Client: The target is a macro domain-containing protein from Pentapetalae: MASATAGEDGQFKLSETSVLKIKKGDITQWFIDGSSDAIVNPANPRMLGGGGADGAIHRAAGPELREACVKVPEVRPGVRCPTGEARITPGFKLPASHVIHTVGPIYDSDKDPKGSLRNAYKNCLSVAKKNNIQYIAFPSISCGVYGYPYEEAATVALPTIKEFADGIKEVHFVLFDGNVYDVWLRKAKELLQV

The starting nanobody is: QVQLQESGGGVVGPGGSLRLACAFSGRTFSDYEMAWFRQTPGEERDFVAAIDGEDGSTSYGDFVEGRFTITRDNAKNTVNLQMNFLKPEDTADYYCAAIIEINPFMERAYWGQGTQVTVSS

A model of the two together, with the target as the first chain:
């Protein structure tokens, strides 16, 4: 095993039993053991695919992922996962064993984007625990088309992870965009260290 | 830089038709996926329709049920939404969006100001 490369990952203690890791990378290639791990998909409420990370995850998982998502019950017409909620499926062709689908807020239209974003992170962790997931990887929920400003999103995400990570061995942020990664690393040092 | 202006909203009776237009100004219109969303007060924005910039493939929200057609004219930098068989439930503000890939895992959206559609009984 190659030693960890300085500057690629940040590690932050969340508790005596939980660690946060922040890295620049491709979430569709992430896994730990392929059985108790999950990646988080920033889905829309229909859960049937989209652009950005959602599209990349569906392409990497193969068509079986969409087939599983179609079977998730609608809570109202056209909505399988309301904003702030989470649903779980197998990972199929992904290296990770599971996908946890969540819907973050559209920043400019959500009446409480801070609360909705917090709920998305919280409920992903809750779903993970209920399904015996020990390792979970997040993207930057809502920071793409949904327009959540990077620093504000990190300021919601990181404290939420610290608050609700009990029962999860490792929480990762796997961030492809260098600007998002830089913000997350800086905010994590500010909010979780020192 | 990218600016969008919707038009064509108005008041129509149930079963009626409206045609919405969105004028795009900015760099290279064909690089953008164009989309329509709608929103009622206090609700999330709902996806209505999208049309790809390169191959012109289209997609629609489930509630559309074949009643709406999205088209684009790359020569005029416009996208249109033909709405037929309108129902009171279609009453909303309709927003045009221009969506472009920043990287393989992230897109950016630009939004218009919206145009009101009212289907009165």

Consultant: All structures and effects here are computed predictions, with no binding measurements behind them.

Client: Numbering each chain sequentially, how does N103S+E107L alter the way the binder recognises the target?

Consultant: Predicted recognition worsens sharply. In the binder's CDR3, N103 hydrogen-bonds to target D177 and rests against F176, while E107 lies against target G51 and V145. The mutant cannot be placed reliably, so its contacts are unknown.

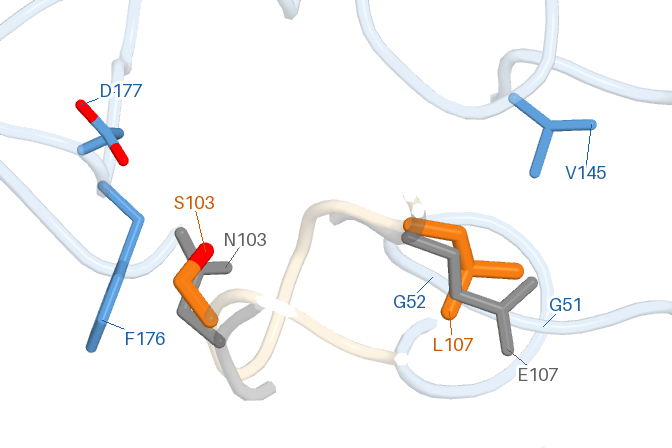
N103S+E107L near target G51, V145, F176 and D177, with old side chains gray, new ones orange and target residues blue. In every panel, a dashed line is a polar contact in that particular model; only those that persist from model to model count as bonds in the text.

Client: Briefly: N103Y+F105N and binding?

Consultant: The pair greatly impairs predicted binding. F105 contacts target D26, T28, A53, A56 and F176. No dependable arrangement emerges; polar asparagine may cover that patch poorly, or tyrosine may disrupt the bond to target D177.

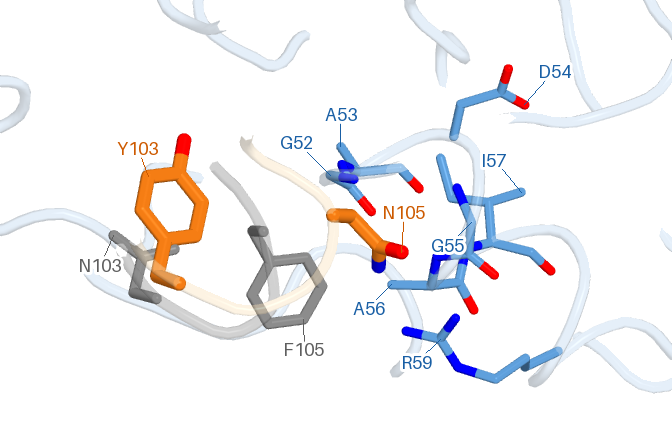
N103Y+F105N overlaid on the parent sequence's pose, near target G52, A53, D54 and A56.

Client: Does binding survive F105Y+E107I intact?

Consultant: No, it is predicted to weaken severely, leaving the docking uncertain. Binder positions 105 and 107 make backbone-to-backbone hydrogen bonds with target A53 and V145, respectively. An added hydroxyl or a beta-branched side chain might disturb that close approach.

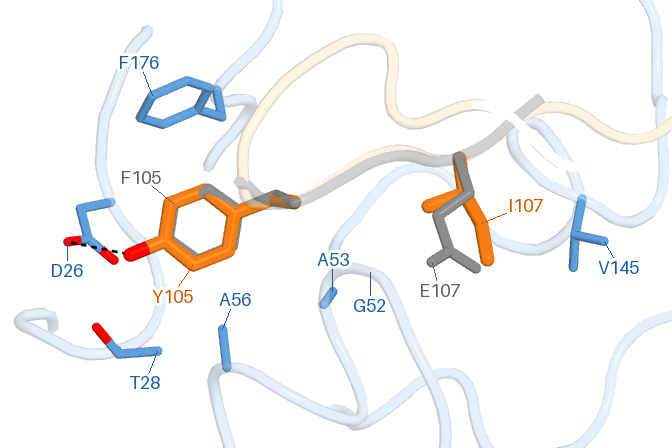
F105Y+E107I beside target D26, A53, V145 and F176.

Client: Can I order I102V+A109I without worrying about losing binding?

Consultant: No, expect a steep drop. I102 only grazes target D177, while A109 sits against target V145. Isoleucine could crowd alanine's spot, but without a reliable complex neither edit can be singled out.

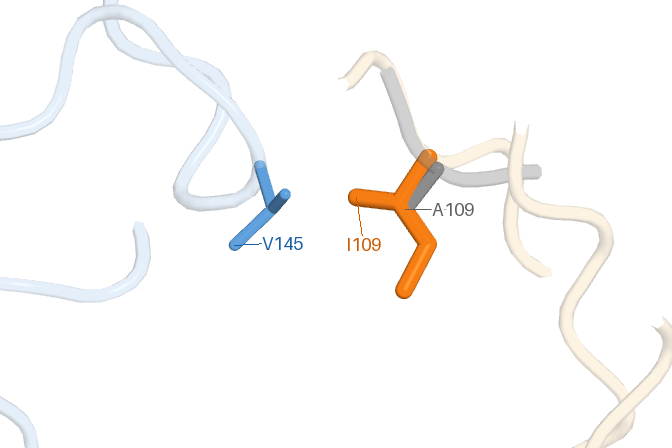
A109I beside target V145.

Client: Does the binder bind the target better with M106L+A109M?

Consultant: No, much worse in the prediction, with no settled placement. M106 nestles against target C143, G144 and V180. Branched leucine may fit there less well than flexible methionine, or the longer residue at 109 may interfere.

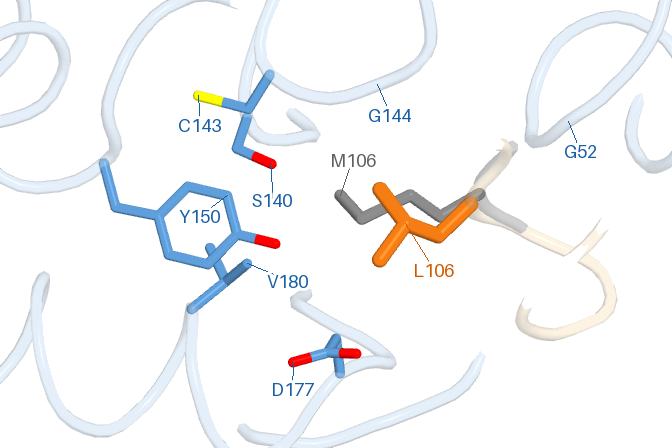
M106L among target C143, G144 and V180.

Client: Is it true that E107W+A109L would leave binding unaffected?

Consultant: No, predicted binding falls heavily. Both original residues touch target V145, and both replacements are larger. Crowding around that loop is plausible, though the mutant's geometry is too uncertain to confirm it.

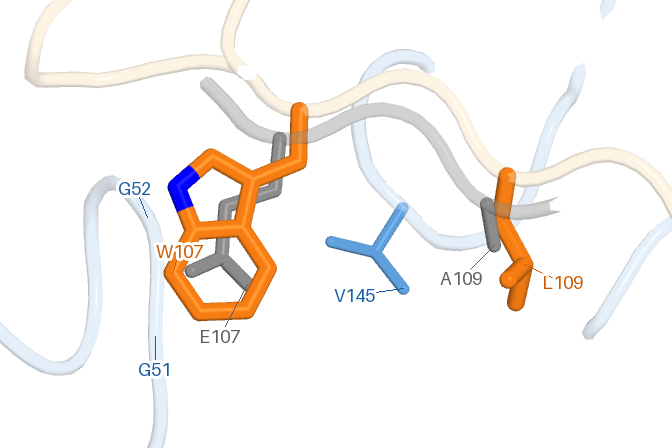
E107W+A109L near target G51, G52 and V145.

Client: How does S30D+M106K alter recognition?

Consultant: Modelled recognition becomes far worse, with no convincing bound orientation. S30, in CDR1, has no consistent target contact. Lysine at 106 would bring charge into a largely nonpolar spot, a likely cost, although the edits are not separated.

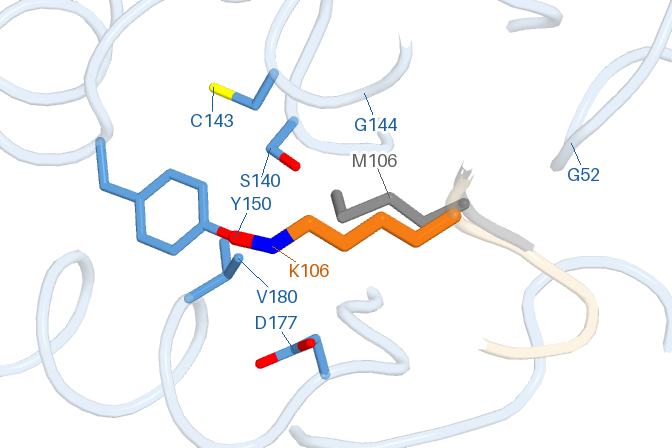
M106K among target C143, G144 and V180.

Client: Briefly: R108K+A109M and binding?

Consultant: They impair predicted binding. R108 brushes target V145 and Y150; lysine also skims C143 and G144. Methionine at 109 keeps alanine's contact with target V145, but framework E44 loses its hydrogen bond to target T83, perhaps because the binder shifts.

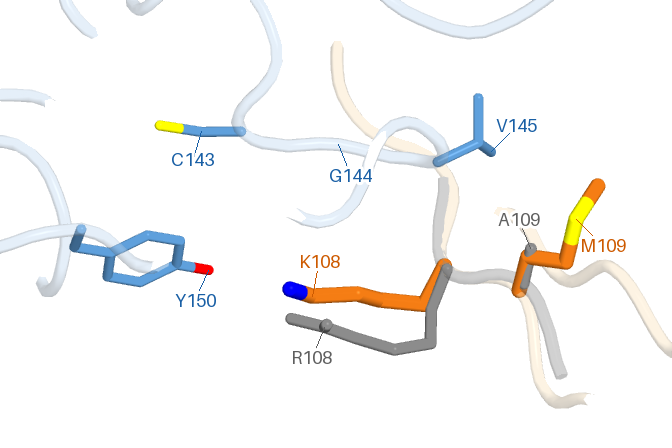
R108K+A109M beside target C143, G144, V145 and Y150.

Client: Does binding survive M106F+R108S intact?

Consultant: No, it weakens greatly in the prediction, and no trustworthy complex forms. A rigid ring may not fit methionine's place by target C143 and V180, while serine may lose arginine's light contacts.

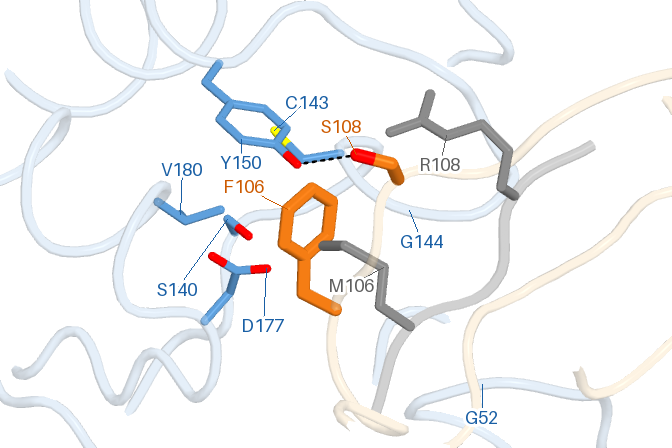
M106F+R108S near target C143, G144, Y150 and V180.

Client: Can I order T28D+E54G without worrying about losing binding?

Consultant: Yes, predicted binding holds about steady. These binder positions, in CDR1 and CDR2, make no lasting target contact before or after. With no gain, the parent sequence remains the starting one.

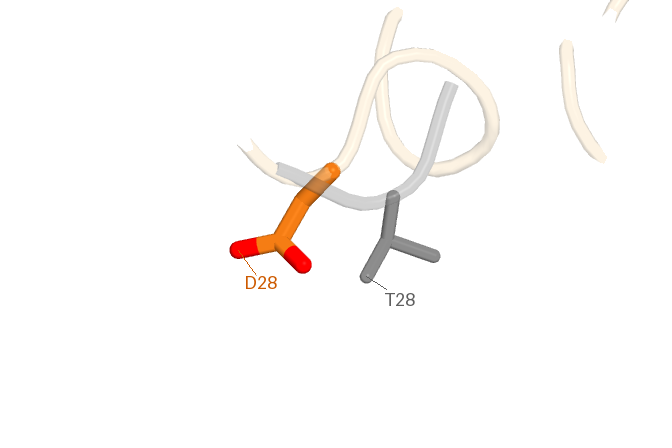
Binder edit T28D, with no target residue close enough to draw.

Client: Does the binder bind better with F105L+E107R?

Consultant: Yes, predicted binding improves. Leucine retains target D26, F176 and A53, including the backbone bond, but gives up target T28 and A56. Arginine lies against target G51 and G52 and preserves the backbone bond to V145. Framework E43 also gains a salt bridge to target R76, so the binder may seat differently. Both edits enter the parent sequence.

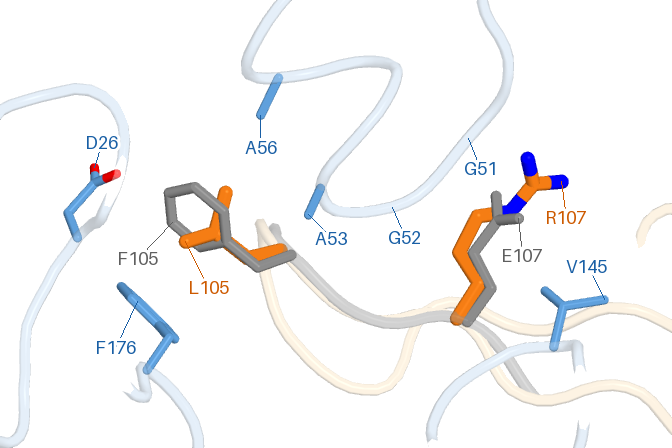
F105L+E107R among target D26, G51, G52, A53, V145 and F176.

Client: Is it true that D31S+R107E would leave binding unaffected?

Consultant: No, binding is predicted to rise. Position 31, in CDR1, has no stable target contact either way. The restored glutamate, like arginine, touches target G51 and G52 and keeps the backbone bond to V145, so these contacts do not explain the gain. The parent sequence now carries D31S+F105L.

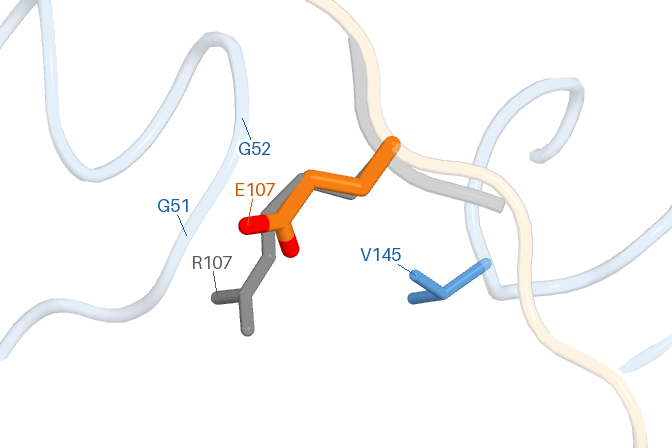
R107E beside target G51, G52 and V145.

Client: How does T28D+L105F in the binder alter recognition?

Consultant: Predicted recognition worsens greatly. Binder position 28 still lacks a steady contact. Phenylalanine touches more of the target, including I27, T28 and A56, and binder R108 gains a hydrogen bond to target Y150. Yet the framework loses Q39's hydrogen bond to target S109, E43's salt bridge to target R76 and E44's contact with target P45. The local gains may come at the framework's expense.

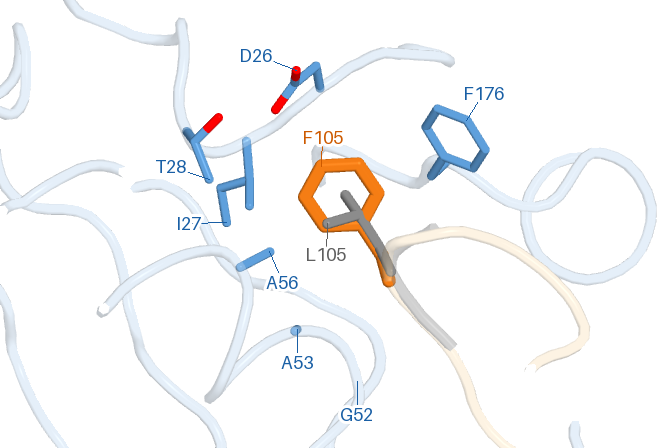
L105F among target D26, I27, T28, A53, A56 and F176.

Client: Briefly: S30D+L105F and binding?

Consultant: They strongly impair modelled binding. Position 30 stays uninvolved, and phenylalanine again reaches target T28 and A56. Binder Q39 loses its bond to target S109, and M106 loses contact with target C143. L105F is common to both of these mutants, which suggests the ring is responsible, though each also adds an aspartate.

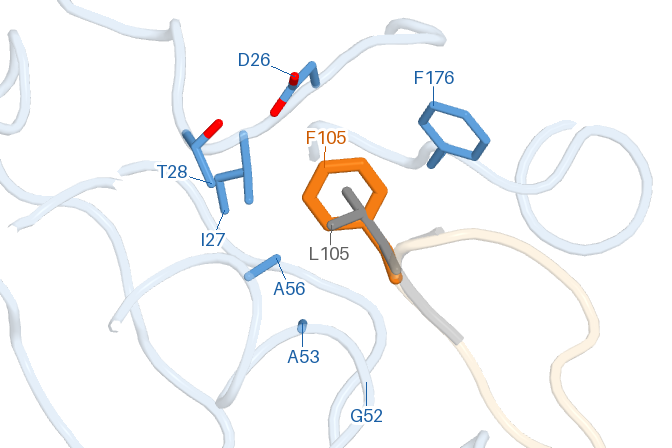
L105F beside target D26, T28, A53, A56 and F176.

Client: Does binding survive I102W+N103F intact?

Consultant: No, a large loss is predicted, with no credible docking. I102 only brushes target Y150 and D177. Phenylalanine's side chain cannot replace N103's hydrogen bond to D177, and neighbouring bulky aromatics might distort CDR3.

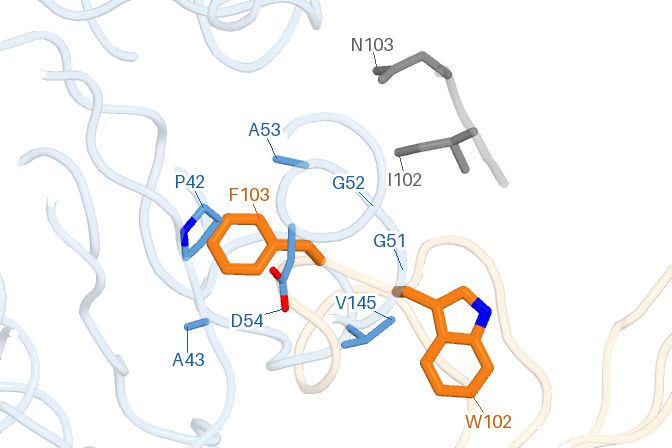
I102W+N103F overlaid on the parent sequence's pose, near target G51, G52, A53 and V145.

Client: Can I order N103Q+E107H without worrying about losing binding?

Consultant: No, expect it to fall sharply. Glutamine keeps the amide, but its extra length may misalign the bond to target D177; histidine may sit poorly against target G51 and G52. The mutant's placement is too uncertain to tell.

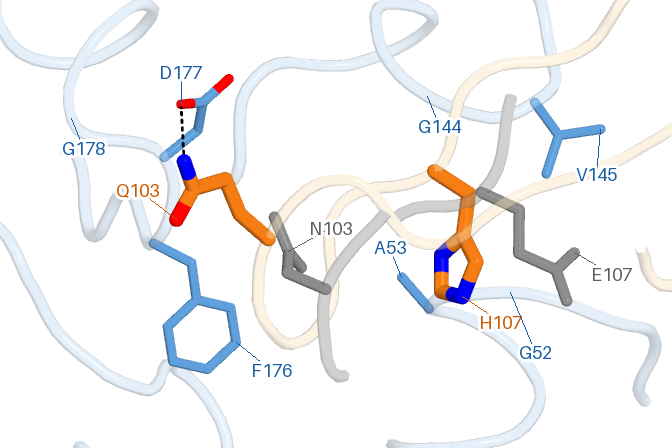
N103Q+E107H near target G52, V145, F176 and D177.

Client: Which design comes out best overall?

Consultant: The one carrying D31S+F105L, predicted to be far better than the start, with a confidently modelled interface: QVQLQESGGGVVGPGGSLRLACAFSGRTFSSYEMAWFRQTPGEERDFVAAIDGEDGSTSYGDFVEGRFTITRDNAKNTVNLQMNFLKPEDTADYYCAAIIEINPLMERAYWGQGTQVTVSS

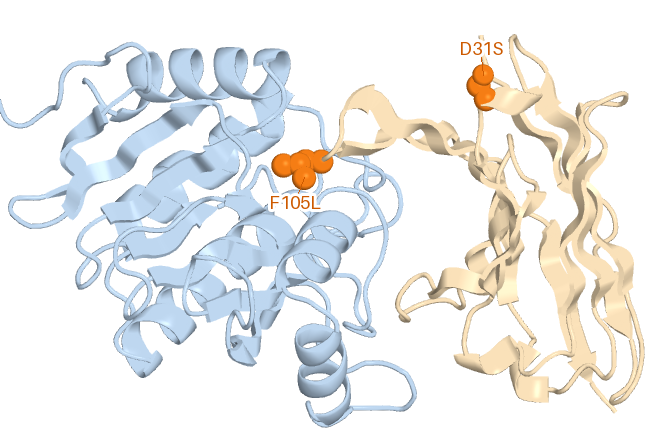
The final complex, with the target pale blue, the binder pale orange and the D31S+F105L side chains as orange spheres.

Client: What does this target want from a binder?

Consultant: The predictions favor a closely fitted CDR3. A short amide at N103 bonds to target D177, P104 rests on target F176, and aliphatic L105 meets target D26 and F176. Flexible, nonpolar M106 lies against target C143 and V180, E107 follows target G51 and G52, and small A109 touches target V145. The backbones of 105 and 107 bond to target A53 and V145.

They also favor an engaged framework: acidic E43 and E44 pair with target R76, and D46 with target R46. Binder Q39, E44 and W111 hydrogen-bond to target S109, T83 and V145, respectively, while binder R45 leans on target I106.

They argue against replacing N103 or M106, enlarging A109, or putting an aromatic or polar residue at 105, though paired edits leave individual blame uncertain. Extra contact at one position does not guarantee better predicted binding when other parts of the interface let go.